Computational notebook: nanobody designs against a DsrE family protein

The target is a DsrE family protein from Pseudomonadota.

Target sequence: MGTAKTLVVLGRHDHTEAMRVAAGLTIFGHAVRLILMGGPVADTPENAVQAESLELADVEPETTVPDQGLPYLDTAALAAALATAEAVISL

Starting nanobody, numbered sequentially along the chain: DVQLVESGGGSVQAGGSLRLSCAASGKILEIYAMGWFRQAPGKEREGVAAGIAGIGITYYADSVKGRFTVSLDNAENTVYLQMNSLKPEDTALYYCAARALTRDSSGRPVADLYWGQGTQVTVSS

The two are predicted to dock like this:
Amino acid sequence: MGTAKTLVVLGRHDHTEAMRVAAGLTIFGHAVRLILMGGPVADTPENAVQAESLELADVEPETTVPDQGLPYLDTAALAAALATAEAVISL
Amino acid sequence: DVQLVESGGGSVQAGGSLRLSCAASGKILEIYAMGWFRQAPGKEREGVAAGIAGIGITYYADSVKGRFTVSLDNAENTVYLQMNSLKPEDTALYYCAARALTRDSSGRPVADLYWGQGTQVTVSS
């Protein structure tokens, strides 16, 4: 019996790669949270493809940037998300 | 559509080694991850090992860590599982899986989890 893990991916420096890695981590049925930080996600064709991939993998990205049309995490909510993670991957 | 073709299963004595491979074919836009699951008789299927494309992250079940090595060849859409120091407990049907973005018949992107049919590994004591 495999152990499902709660994983957090932080998109600090490379939003595109963070989205791609988050989608891939779902392969074993891990609970994956993707938290995009540092600024808005650039409006590029590549990012649109990765966003669609996340939707199909049932990963709804979250953000620490206000007013982006994504679920917003303030400082306390971010701390809570990190406290629940078995692993954090910062990209 | 996407097909996963496994090879390398067989019978070996305890302490031996086997190498599994699995190639993904079809209209594949991107492989996000490939990996291996196994199911022994009377047990639930469990994840064994996986590689995440692009950043070198690998995952291993605790029971195989240090003995099995997964590697992903992104250029060939192929995942390998090197199984060393095999034990009778490793006896199972081993399945390849891929998390991939593909195209449907209309040319539209589709993301899903794809499975092979499995290859038997039998380890005798």
């Amino acid at each position: 019996m495999g152990t499902a893990k709660t994983l957090v991916v932080l998109g600090r420096h490379d939003h595109t790669e963070a989205m791609r890695v988050a989608a891939g981590l779902t392969i074993f049925g891990h609970a994956v949270r993707l938290i995009l930080m540092g600024g808005p996600v650039a409006d590029t064709p590549e990012n649109a493809v990765q966003a669609e991939s996340l939707e199909l993998a049932d990963v709804e990205p979250e953000t620490t940037v206000p007013d982006q049309g994504l679920p917003y995490l303030d400082t306390a909510a971010l701390a809570a998300a990190l406290a629940t993670a078995e692993a954090v991957i910062s990209l | 559509d996407v097909q996963l073709v496994e090879s390398g299963g067989g019978s070996v004595q305890a302490g031996g080694s086997l190498r599994l491979s699995c190639a993904a074919s079809g209209k594949i836009l991107e492989i996000y991850a490939m990996g291996w699951f196994r199911q022994a008789p009377g047990k639930e299927r469990e994840g064994v090992a996986a590689g995440i494309a692009g950043i070198g992250i690998t995952y291993y079940a605790d029971s195989v860590k240090g003995r099995f090595t997964v590697s992903l060849d992104n250029a060939e859409n192929t995942v390998y599982l090197q199984m060393n120091s095999l034990k009778p407990e490793d006896t199972a049907l081993y399945y390849c899986a891929a998390r991939a973005l593909t195209r449907d018949s209309s040319g539209r992107p589709v993301a899903d989890l794809y499975w092979g049919q499995g290859t038997q590994v039998t380890v005798s004591s």

Everything below is computed, not measured: a structure prediction model supplies the poses, and the binding changes reflect how it rates each variant's interface.

Design 1. Three changes enter together: A53→P and I55→V in CDR2, and V110→R in CDR3. In the starting nanobody, A53 has no lasting contact with the target, I55 packs against the target's V21, and V110 only grazes the target's L56. The trio is a better predicted binder than the start, and it becomes the working design. The backbone of P53 now hydrogen-bonds to target R20, V55 stays against V21, and R110 lies along L56. Nearby, binder F37 reaches target I27 and binder I52 reaches target G24, while E30 no longer packs on R20. Because the changes arrive together, none can be given the credit.

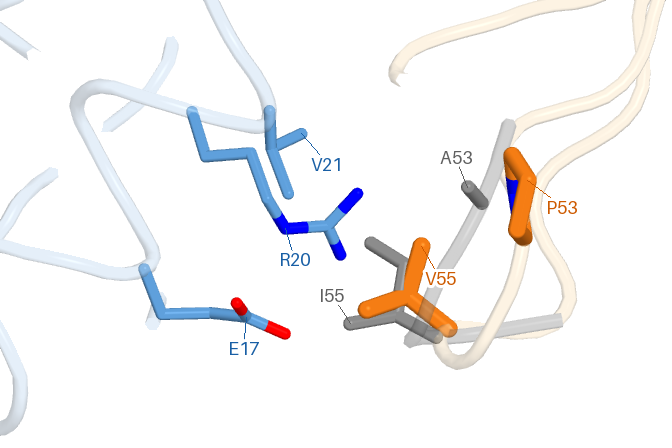
Close-up of I55→V and A53→P with target residues E17, R20 and V21; the old side chains are gray, the new ones orange and the target's residues blue. These views use one predicted model apiece and draw its polar contacts as dashes; the text counts only contacts that most of the models share.

Design 2. A single change, A111→Y, falls in CDR3. The small A111 rests against the target's S53. This change is predicted to improve binding, and Y111 is carried forward. Its side chain hydrogen-bonds to the backbone of target A23 and packs across A23, S53, L56 and A57. Binder E30 trades its salt bridge with target R20 for a hydrogen bond to Q50, and binder P109 and R110 let go of V49 and L56. The likely reason for the gain is size: a broad aromatic side chain covers far more of this patch than a methyl group can.

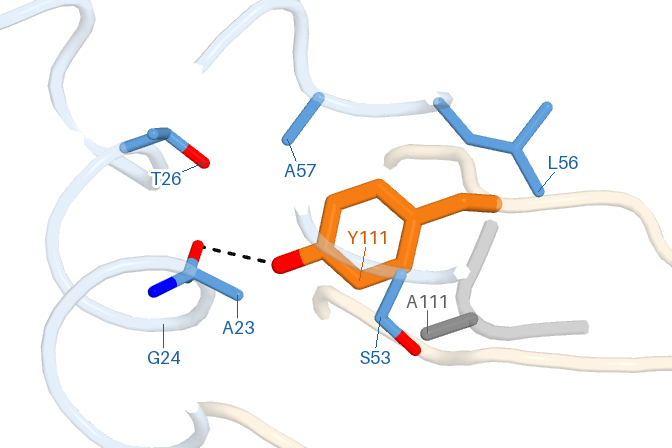
Close-up of A111→Y with target residues A23, G24, T26, S53, L56 and A57.

Design 3. The changes are A33→N in CDR1 and Y59→D at the end of CDR2. A33 packs on the target's G24 and I27, and Y59 on its F28 and H30. The pair is computed to be unfavorable, so the working design keeps A33 and Y59. The new residues do find partners: the N33 side chain hydrogen-bonds to the backbone of target G24 and packs on I27 and F28, while D59 hydrogen-bonds to H30 and touches M1 and F28. Elsewhere, binder R99 loses its hydrogen bond to T26, and Y111 its packing on A23. Perhaps polar groups pay too much to sit beside I27 and F28, though the pair does not show which change costs more.

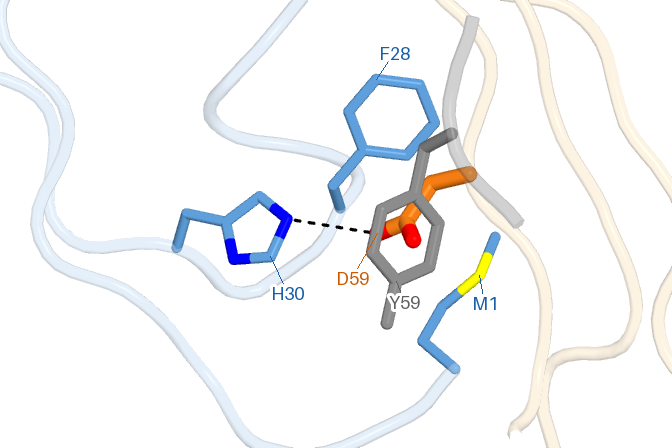
Close-up of Y59→D with target residues M1, F28 and H30.

Design 4. Y32→T in CDR1 is paired with I52→Q in CDR2. Y32 packs on the target's R20, A23, Q50 and S53 and hydrogen-bonds to Q50 and S53; I52 packs on G24 and L25. Together the changes make a much poorer predicted binder, and neither is kept. T32 merely brushes R20, A23 and G24, with both hydrogen bonds gone. Q52 fares better on contacts, hydrogen-bonding to the backbone of V21 and packing on V21 and G24. The loss of the large ring at 32 is a plausible cause, but the effect of Q52 is not separated from it.

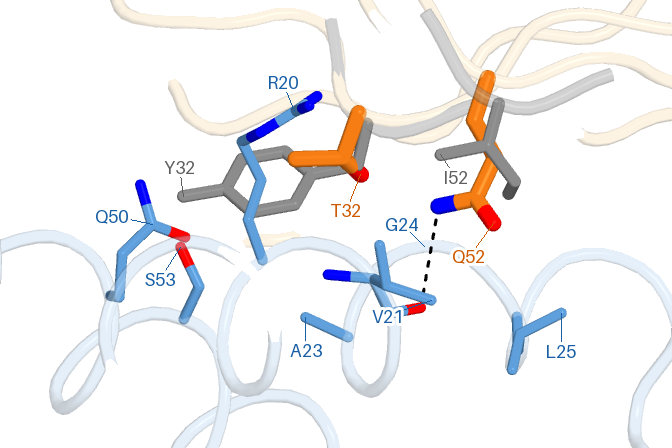
Close-up of Y32→T and I52→Q with target residues R20, V21, A23, G24, L25, Q50 and S53.

Design 5. I52→T in CDR2 comes with Y111→F in CDR3. I52 packs on the target's G24 and L25; Y111 packs on A23, S53, L56 and A57, and its side chain hydrogen-bonds to the backbone of A23. The pair is computed to be favorable and becomes the working design. F111 gives up the hydrogen bond but keeps all four packing partners, whereas T52 has only slight contact with V21 and L25. Binder E30 regains its salt bridge with target R20, and the backbone hydrogen bond from P53 to R20 disappears. One reading is that the aromatic ring at 111 matters more than its hydroxyl, but the two changes are not tested apart.

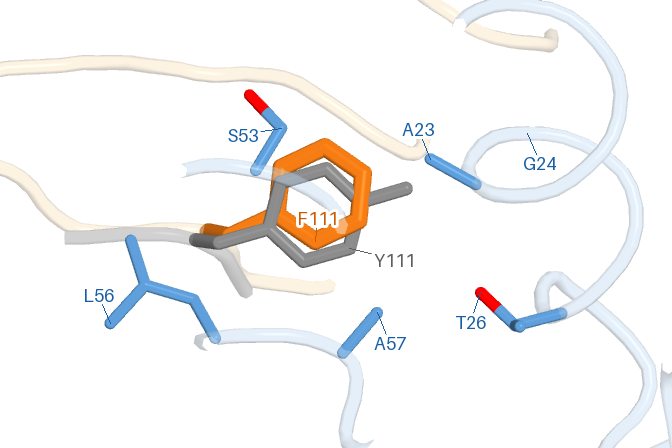
Close-up of Y111→F with target residues A23, G24, T26, S53, L56 and A57.

Design 6. T52→V is the only change. T52 has slight contact with the target's V21 and L25. The swap is predicted to leave binding essentially unchanged, and T52 stays in the working design. V52 packs more firmly on V21, and the P53 backbone hydrogen bond to target R20 returns, but the salt bridge between binder E30 and R20 is lost. These exchanges may roughly cancel.

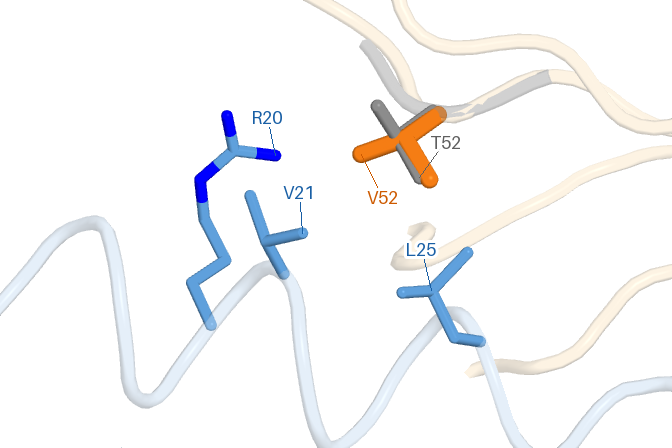
Close-up of T52→V with target residues R20, V21 and L25.

Design 7. Three changes are made: Y32→I in CDR1, Y59→P in CDR2 and L113→R in CDR3. Y32 packs on the target's R20, A23, Q50 and S53 and hydrogen-bonds to Q50 and S53. Y59 packs on K5, F28 and H30, and L113 on I27. This set is predicted to impair binding severely, and the working design is unchanged. The model does not place the three new residues reliably, so there are no contacts from which to argue. The set removes two aromatic side chains and puts a positive charge where an apolar one met I27, but the share of each is unknown.

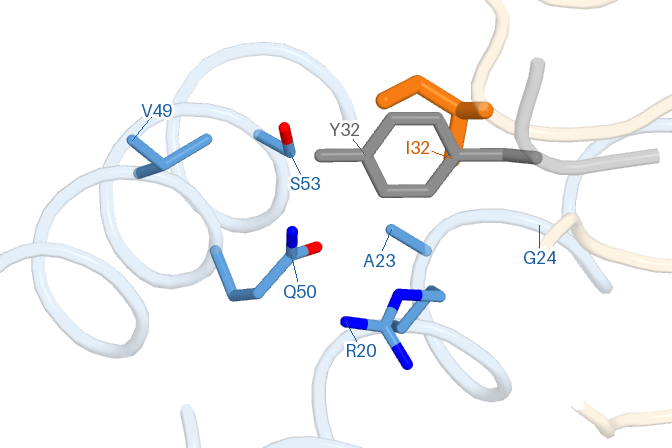
Close-up of Y32→I with target residues R20, A23, G24, V49, Q50 and S53.

Design 8. Both changes are in CDR1: E30→S and Y32→Q. E30 forms a salt bridge with the target's R20 and a hydrogen bond to its Q50; Y32 packs on R20, A23, Q50 and S53 and hydrogen-bonds to Q50 and S53. The result is a poorer predicted binder, and both original residues remain. S30 keeps the bond to Q50 but has no charge to offer R20. Q32 still packs on R20, A23 and S53 and bonds to Q50, but no longer bonds to S53. Losing a negative charge and an aromatic ring beside R20 may explain the drop, in proportions the pair cannot reveal.

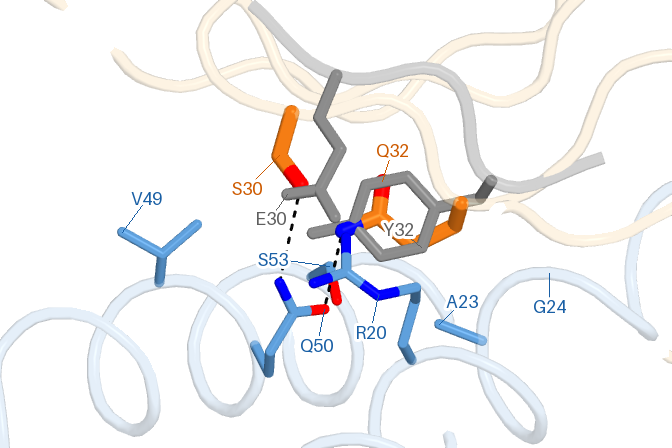
Close-up of Y32→Q and E30→S with target residues R20, A23, G24, V49, Q50 and S53.

Design 9. G35→E in CDR1 joins L101→Y in CDR3. G35 lies at the edge of contact with the target's I27, and L101 has light contact with V49, S53 and L56. The pair is computed to be strongly unfavorable and is not adopted. Neither new side chain has a trustworthy position in the model, so the contacts cannot explain the result. A charged, much larger residue in place of G35 is one possible culprit; Y101 is another.

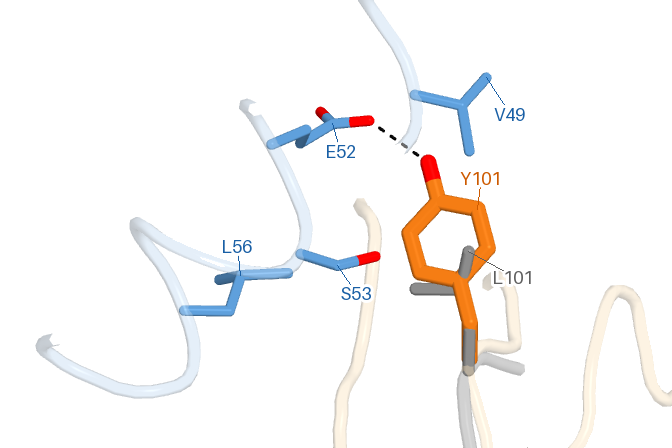
Close-up of L101→Y with target residues V49, E52, S53 and L56.

Design 10. G35→L in CDR1 is combined with V55→N in CDR2. G35 just reaches the target's I27, and V55 packs on its E17. Binding is predicted to be badly impaired, so G35 and V55 stay. On paper the new residues look well occupied: L35 packs on I27 and F28, and N55 hydrogen-bonds to E17. Yet binder A33 and A50 both lose their contact with I27, and F111 loses S53. An inference is that L35 is too bulky and crowds its neighbors away, although N55 may also contribute.

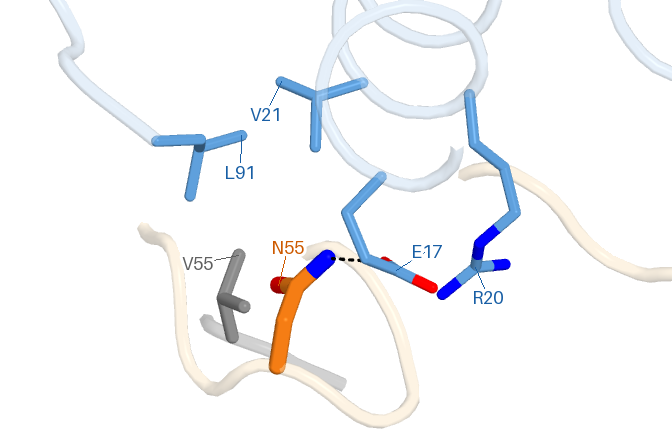
Close-up of V55→N with target residues E17, R20, V21 and L91.

Design 11. Y32→R is made alone. Y32 packs on the target's R20, A23, Q50 and S53 and hydrogen-bonds to Q50 and S53. The change makes a much poorer predicted binder, and the working design keeps Y32. R32 retains both hydrogen bonds and some packing on R20, but loses its contact with A23. It also brings a positive charge close to the positive charge of target R20, and that repulsion is the likely reason for the fall.

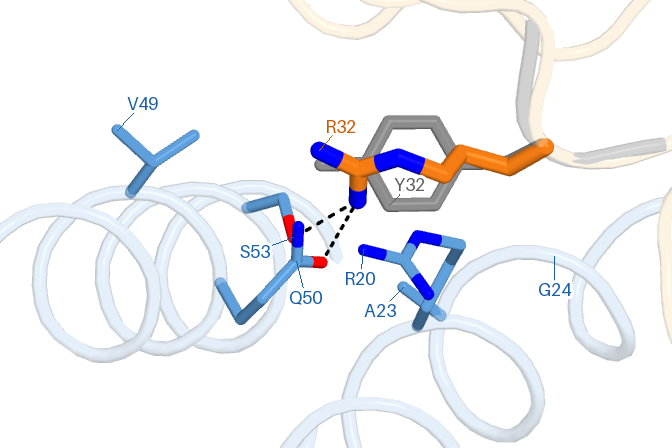
Close-up of Y32→R with target residues R20, A23, G24, V49, Q50 and S53.

Design 12. Y32→D in CDR1 is tried with R110→H in CDR3. Y32 has the same packing and hydrogen bonds as before, and R110 makes only passing contact with the target's L56. The pair is computed to be strongly unfavorable; Y32 and R110 are retained. D32 is left with a single hydrogen bond, to S53, and H110 has no lasting contact. Binder R99 also loses its hydrogen bond to T26 and its packing on I27. A negative charge in the neighborhood of target R20 evidently does not make up for the missing ring in this model, though H110 is a second variable.

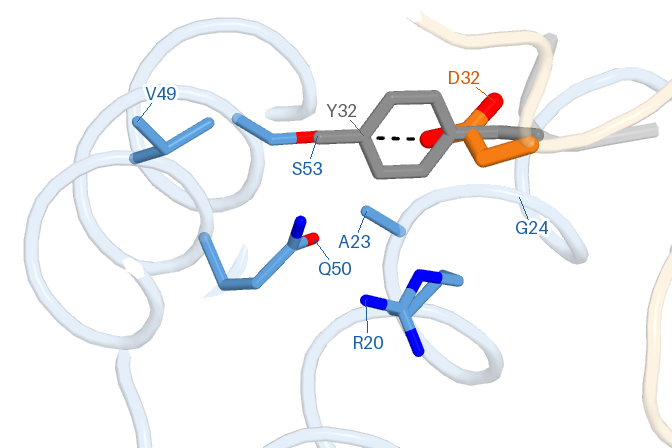
Close-up of Y32→D with target residues R20, A23, G24, V49, Q50 and S53.

Design 13. P53→Y in CDR2 and F111→L in CDR3 are changed together. P53 only skims the target's E17, while F111 packs on A23, S53, L56 and A57. The pair is predicted to be neutral, and the working design is left as it was. Y53 finds no lasting partner. L111 keeps S53, L56 and A57 but gives up A23, while binder T52 gains packing on L25. Leucine is apolar and fairly large, which may be why it does passably at 111.

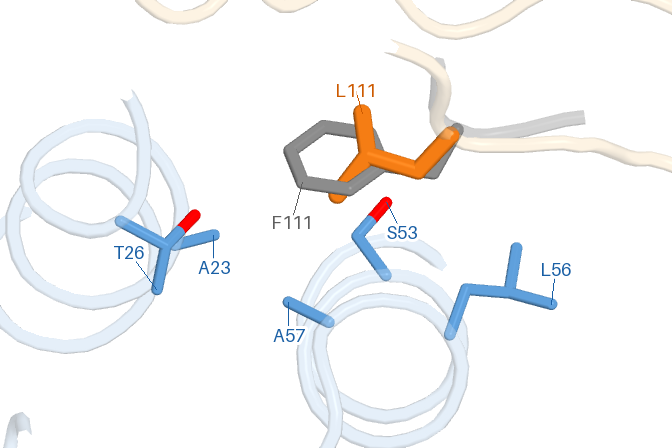
Close-up of F111→L with target residues A23, T26, S53, L56 and A57.

Design 14. The changes are G35→D in CDR1 and Y59→F in CDR2. G35 barely meets the target's I27; Y59 packs on K5, F28 and H30. Together they are predicted to impair binding severely, and both are dropped. D35 is pressed against I27 and F28, and F59 shifts to L7 and L25. Binder A50 loses I27, and R99 loses its hydrogen bond to T26. A charge held against two apolar side chains is a likely penalty, but the part played by F59 remains open.

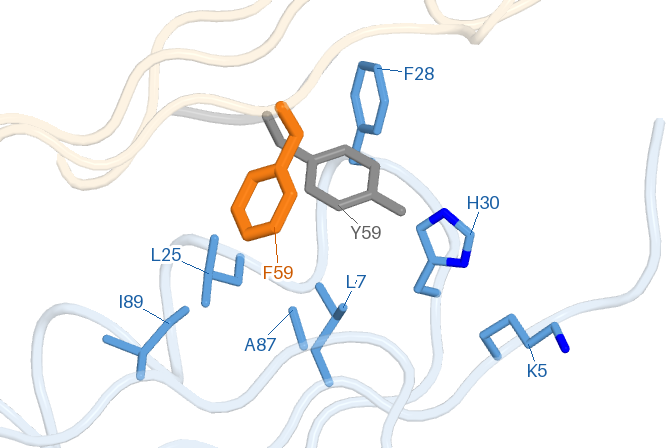
Close-up of Y59→F with target residues K5, L7, L25, F28, H30, A87 and I89.

Design 15. Two neighbors in CDR1 change: Y32→Q and A33→I. Y32 packs on the target's R20, A23, Q50 and S53 and hydrogen-bonds to Q50 and S53; A33 packs on G24 and I27. This is a much poorer predicted binder, and the working design stands. Q32 keeps only the hydrogen bond to S53. I33 adds L25 to its packing partners, but binder A50 loses I27, R99 loses its bond to T26, and F111 loses A23. The extra bulk at 33 may disturb the surrounding fit, on top of the loss of the ring at 32.

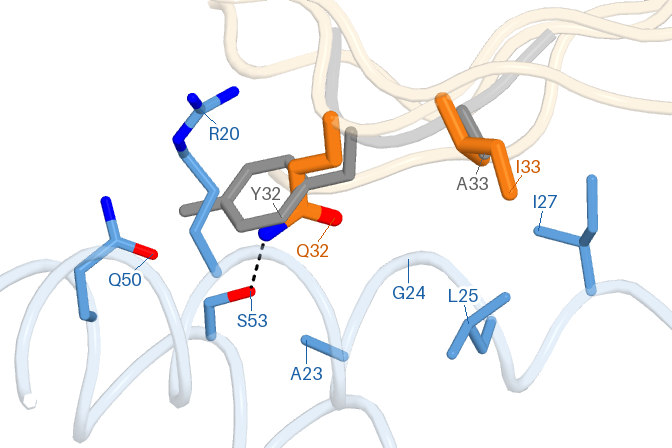
Close-up of Y32→Q and A33→I with target residues R20, A23, G24, L25, I27, Q50 and S53.

Design 16. T52→I in CDR2 is paired with P109→L in CDR3. T52 has slight contact with the target's V21 and L25, and P109 packs on the target's E52. The pair is computed to be favorable, and both changes enter the working design. I52 packs on G24 and L25, and L109 holds its place on E52. The P53 backbone hydrogen bond to target R20 is present again, while the salt bridge from binder E30 to R20 is absent. Better apolar packing at 52 is a reasonable explanation, but L109 may share in it.

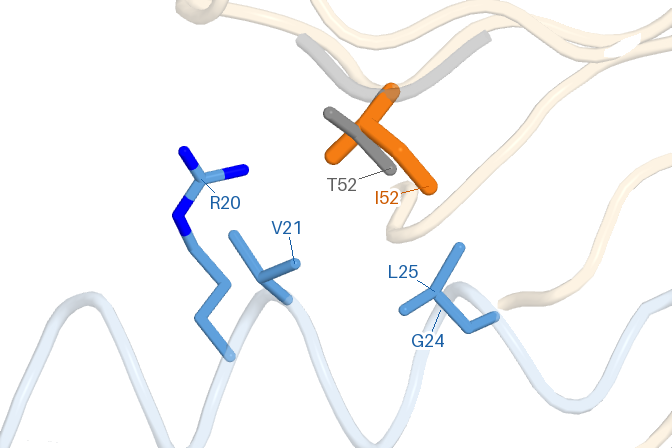
Close-up of T52→I with target residues R20, V21, G24 and L25.

Design 17. A33→E stands alone. A33 packs on the target's G24 and I27. The change is predicted to impair binding severely, and A33 is kept. E33 holds both packing contacts, and its side chain even hydrogen-bonds to the backbone of T26 and I27. Still, binder A50 loses I27 and F111 loses S53. The likely reason is the cost of burying a negative charge in a tight, largely apolar spot, which the added hydrogen bonds do not repay.

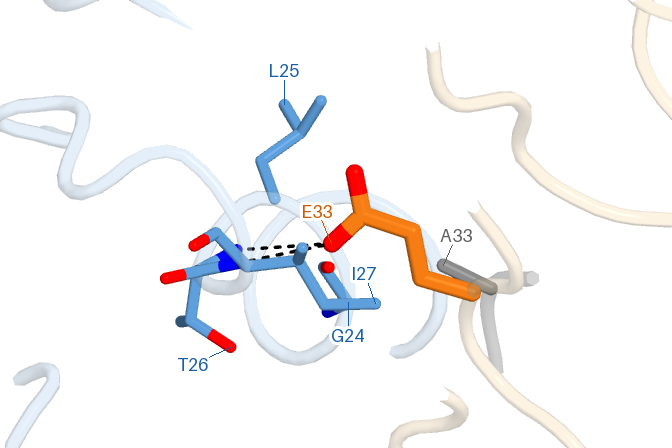
Close-up of A33→E with target residues G24, L25, T26 and I27.

Design 18. Three changes are combined: I57→V in CDR2, and A97→I and F111→N in CDR3. I57 packs on the target's V21 and I89, A97 comes only marginally near I27, and F111 packs on A23, S53, L56 and A57. The set is computed to be unfavorable, and none of it is carried forward. V57 keeps I89 but not V21. I97 packs on I27, while binder F37, A50 and R99 all lose that residue. N111 hydrogen-bonds to the backbone of S53 but packs only on L56. Replacing an aromatic side chain with a small polar one is a plausible cost, not separable here from the other two.

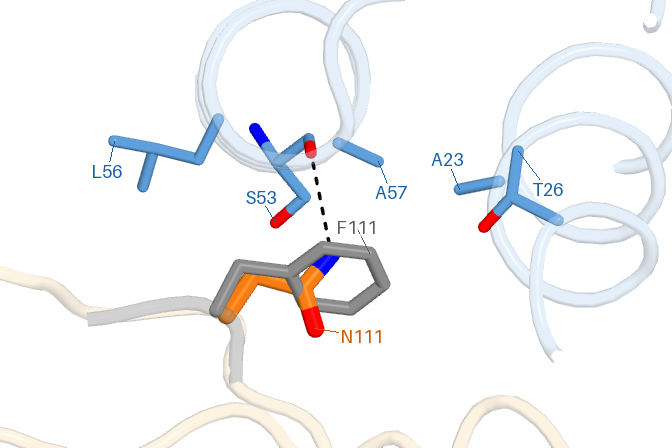
Close-up of F111→N with target residues A23, T26, S53, L56 and A57.

Design 19. P53→Y in CDR2 is tried with A97→M in CDR3. The backbone of P53 hydrogen-bonds to the target's R20, and A97 lies at the fringe of I27. The pair is a poorer predicted binder, so P53 and A97 remain. Y53 preserves the backbone hydrogen bond, but its side chain adds no contact of its own. M97 packs on I27, while binder F37 and A50 lose their hold there. The larger side chain at 97 may simply displace better-placed neighbors.

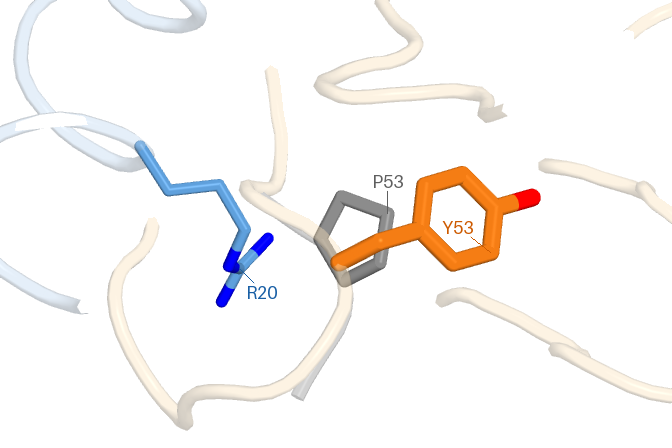
Close-up of P53→Y with target residue R20.

The best design overall is the one reached in design 16. It differs from the starting nanobody by A53→P, I55→V, P109→L, V110→R and A111→F, with I52 back to its original identity, and it is a far better predicted binder than the start.

Final sequence: DVQLVESGGGSVQAGGSLRLSCAASGKILEIYAMGWFRQAPGKEREGVAAGIPGVGITYYADSVKGRFTVSLDNAENTVYLQMNSLKPEDTALYYCAARALTRDSSGRLRFDLYWGQGTQVTVSS

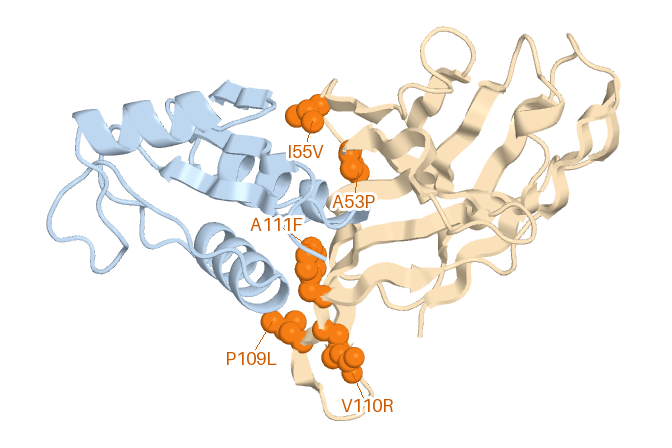
The whole final complex, with the target in pale blue, the binder in pale orange and the side chains that differ from the start shown as orange spheres.

What this target wants from a binder, as far as the predictions go, is an apolar surface with a few well-placed polar contacts. Y32 looks central: its ring packs on target R20, A23, Q50 and S53 while it hydrogen-bonds to Q50 and S53. Every replacement lowers the prediction, and arginine does so on its own, so a positive charge beside R20 is best avoided. At 111, the predictions favor a large apolar side chain over alanine, preferably an aromatic one, to cover A23, S53, L56 and A57. Tyrosine helps by itself, phenylalanine appears in the best design, and leucine is tolerated in a pair.

Near target I27 the predictions favor small residues. A33 should stay small and uncharged, since glutamate alone is strongly unfavorable. Keeping G35 and A97 is also the safer choice, although their larger replacements were only tested alongside other changes. Position 52 is more forgiving: threonine and valine come out alike, and isoleucine, facing G24 and L25, belongs to the best design. Y59, facing F28, and L113, facing I27, are best kept, with the caution that neither was varied alone.

Around R20, the backbone contact from P53 and the negative charge of E30 both look useful, but improved designs appear with one or the other missing. The broader lesson is that a new hydrogen bond does not guarantee a better prediction: N33, E33 and N111 all gain one in designs that fare worse. Here the predictions favor preserving the close apolar fit first and adding polar contacts only where they leave it intact.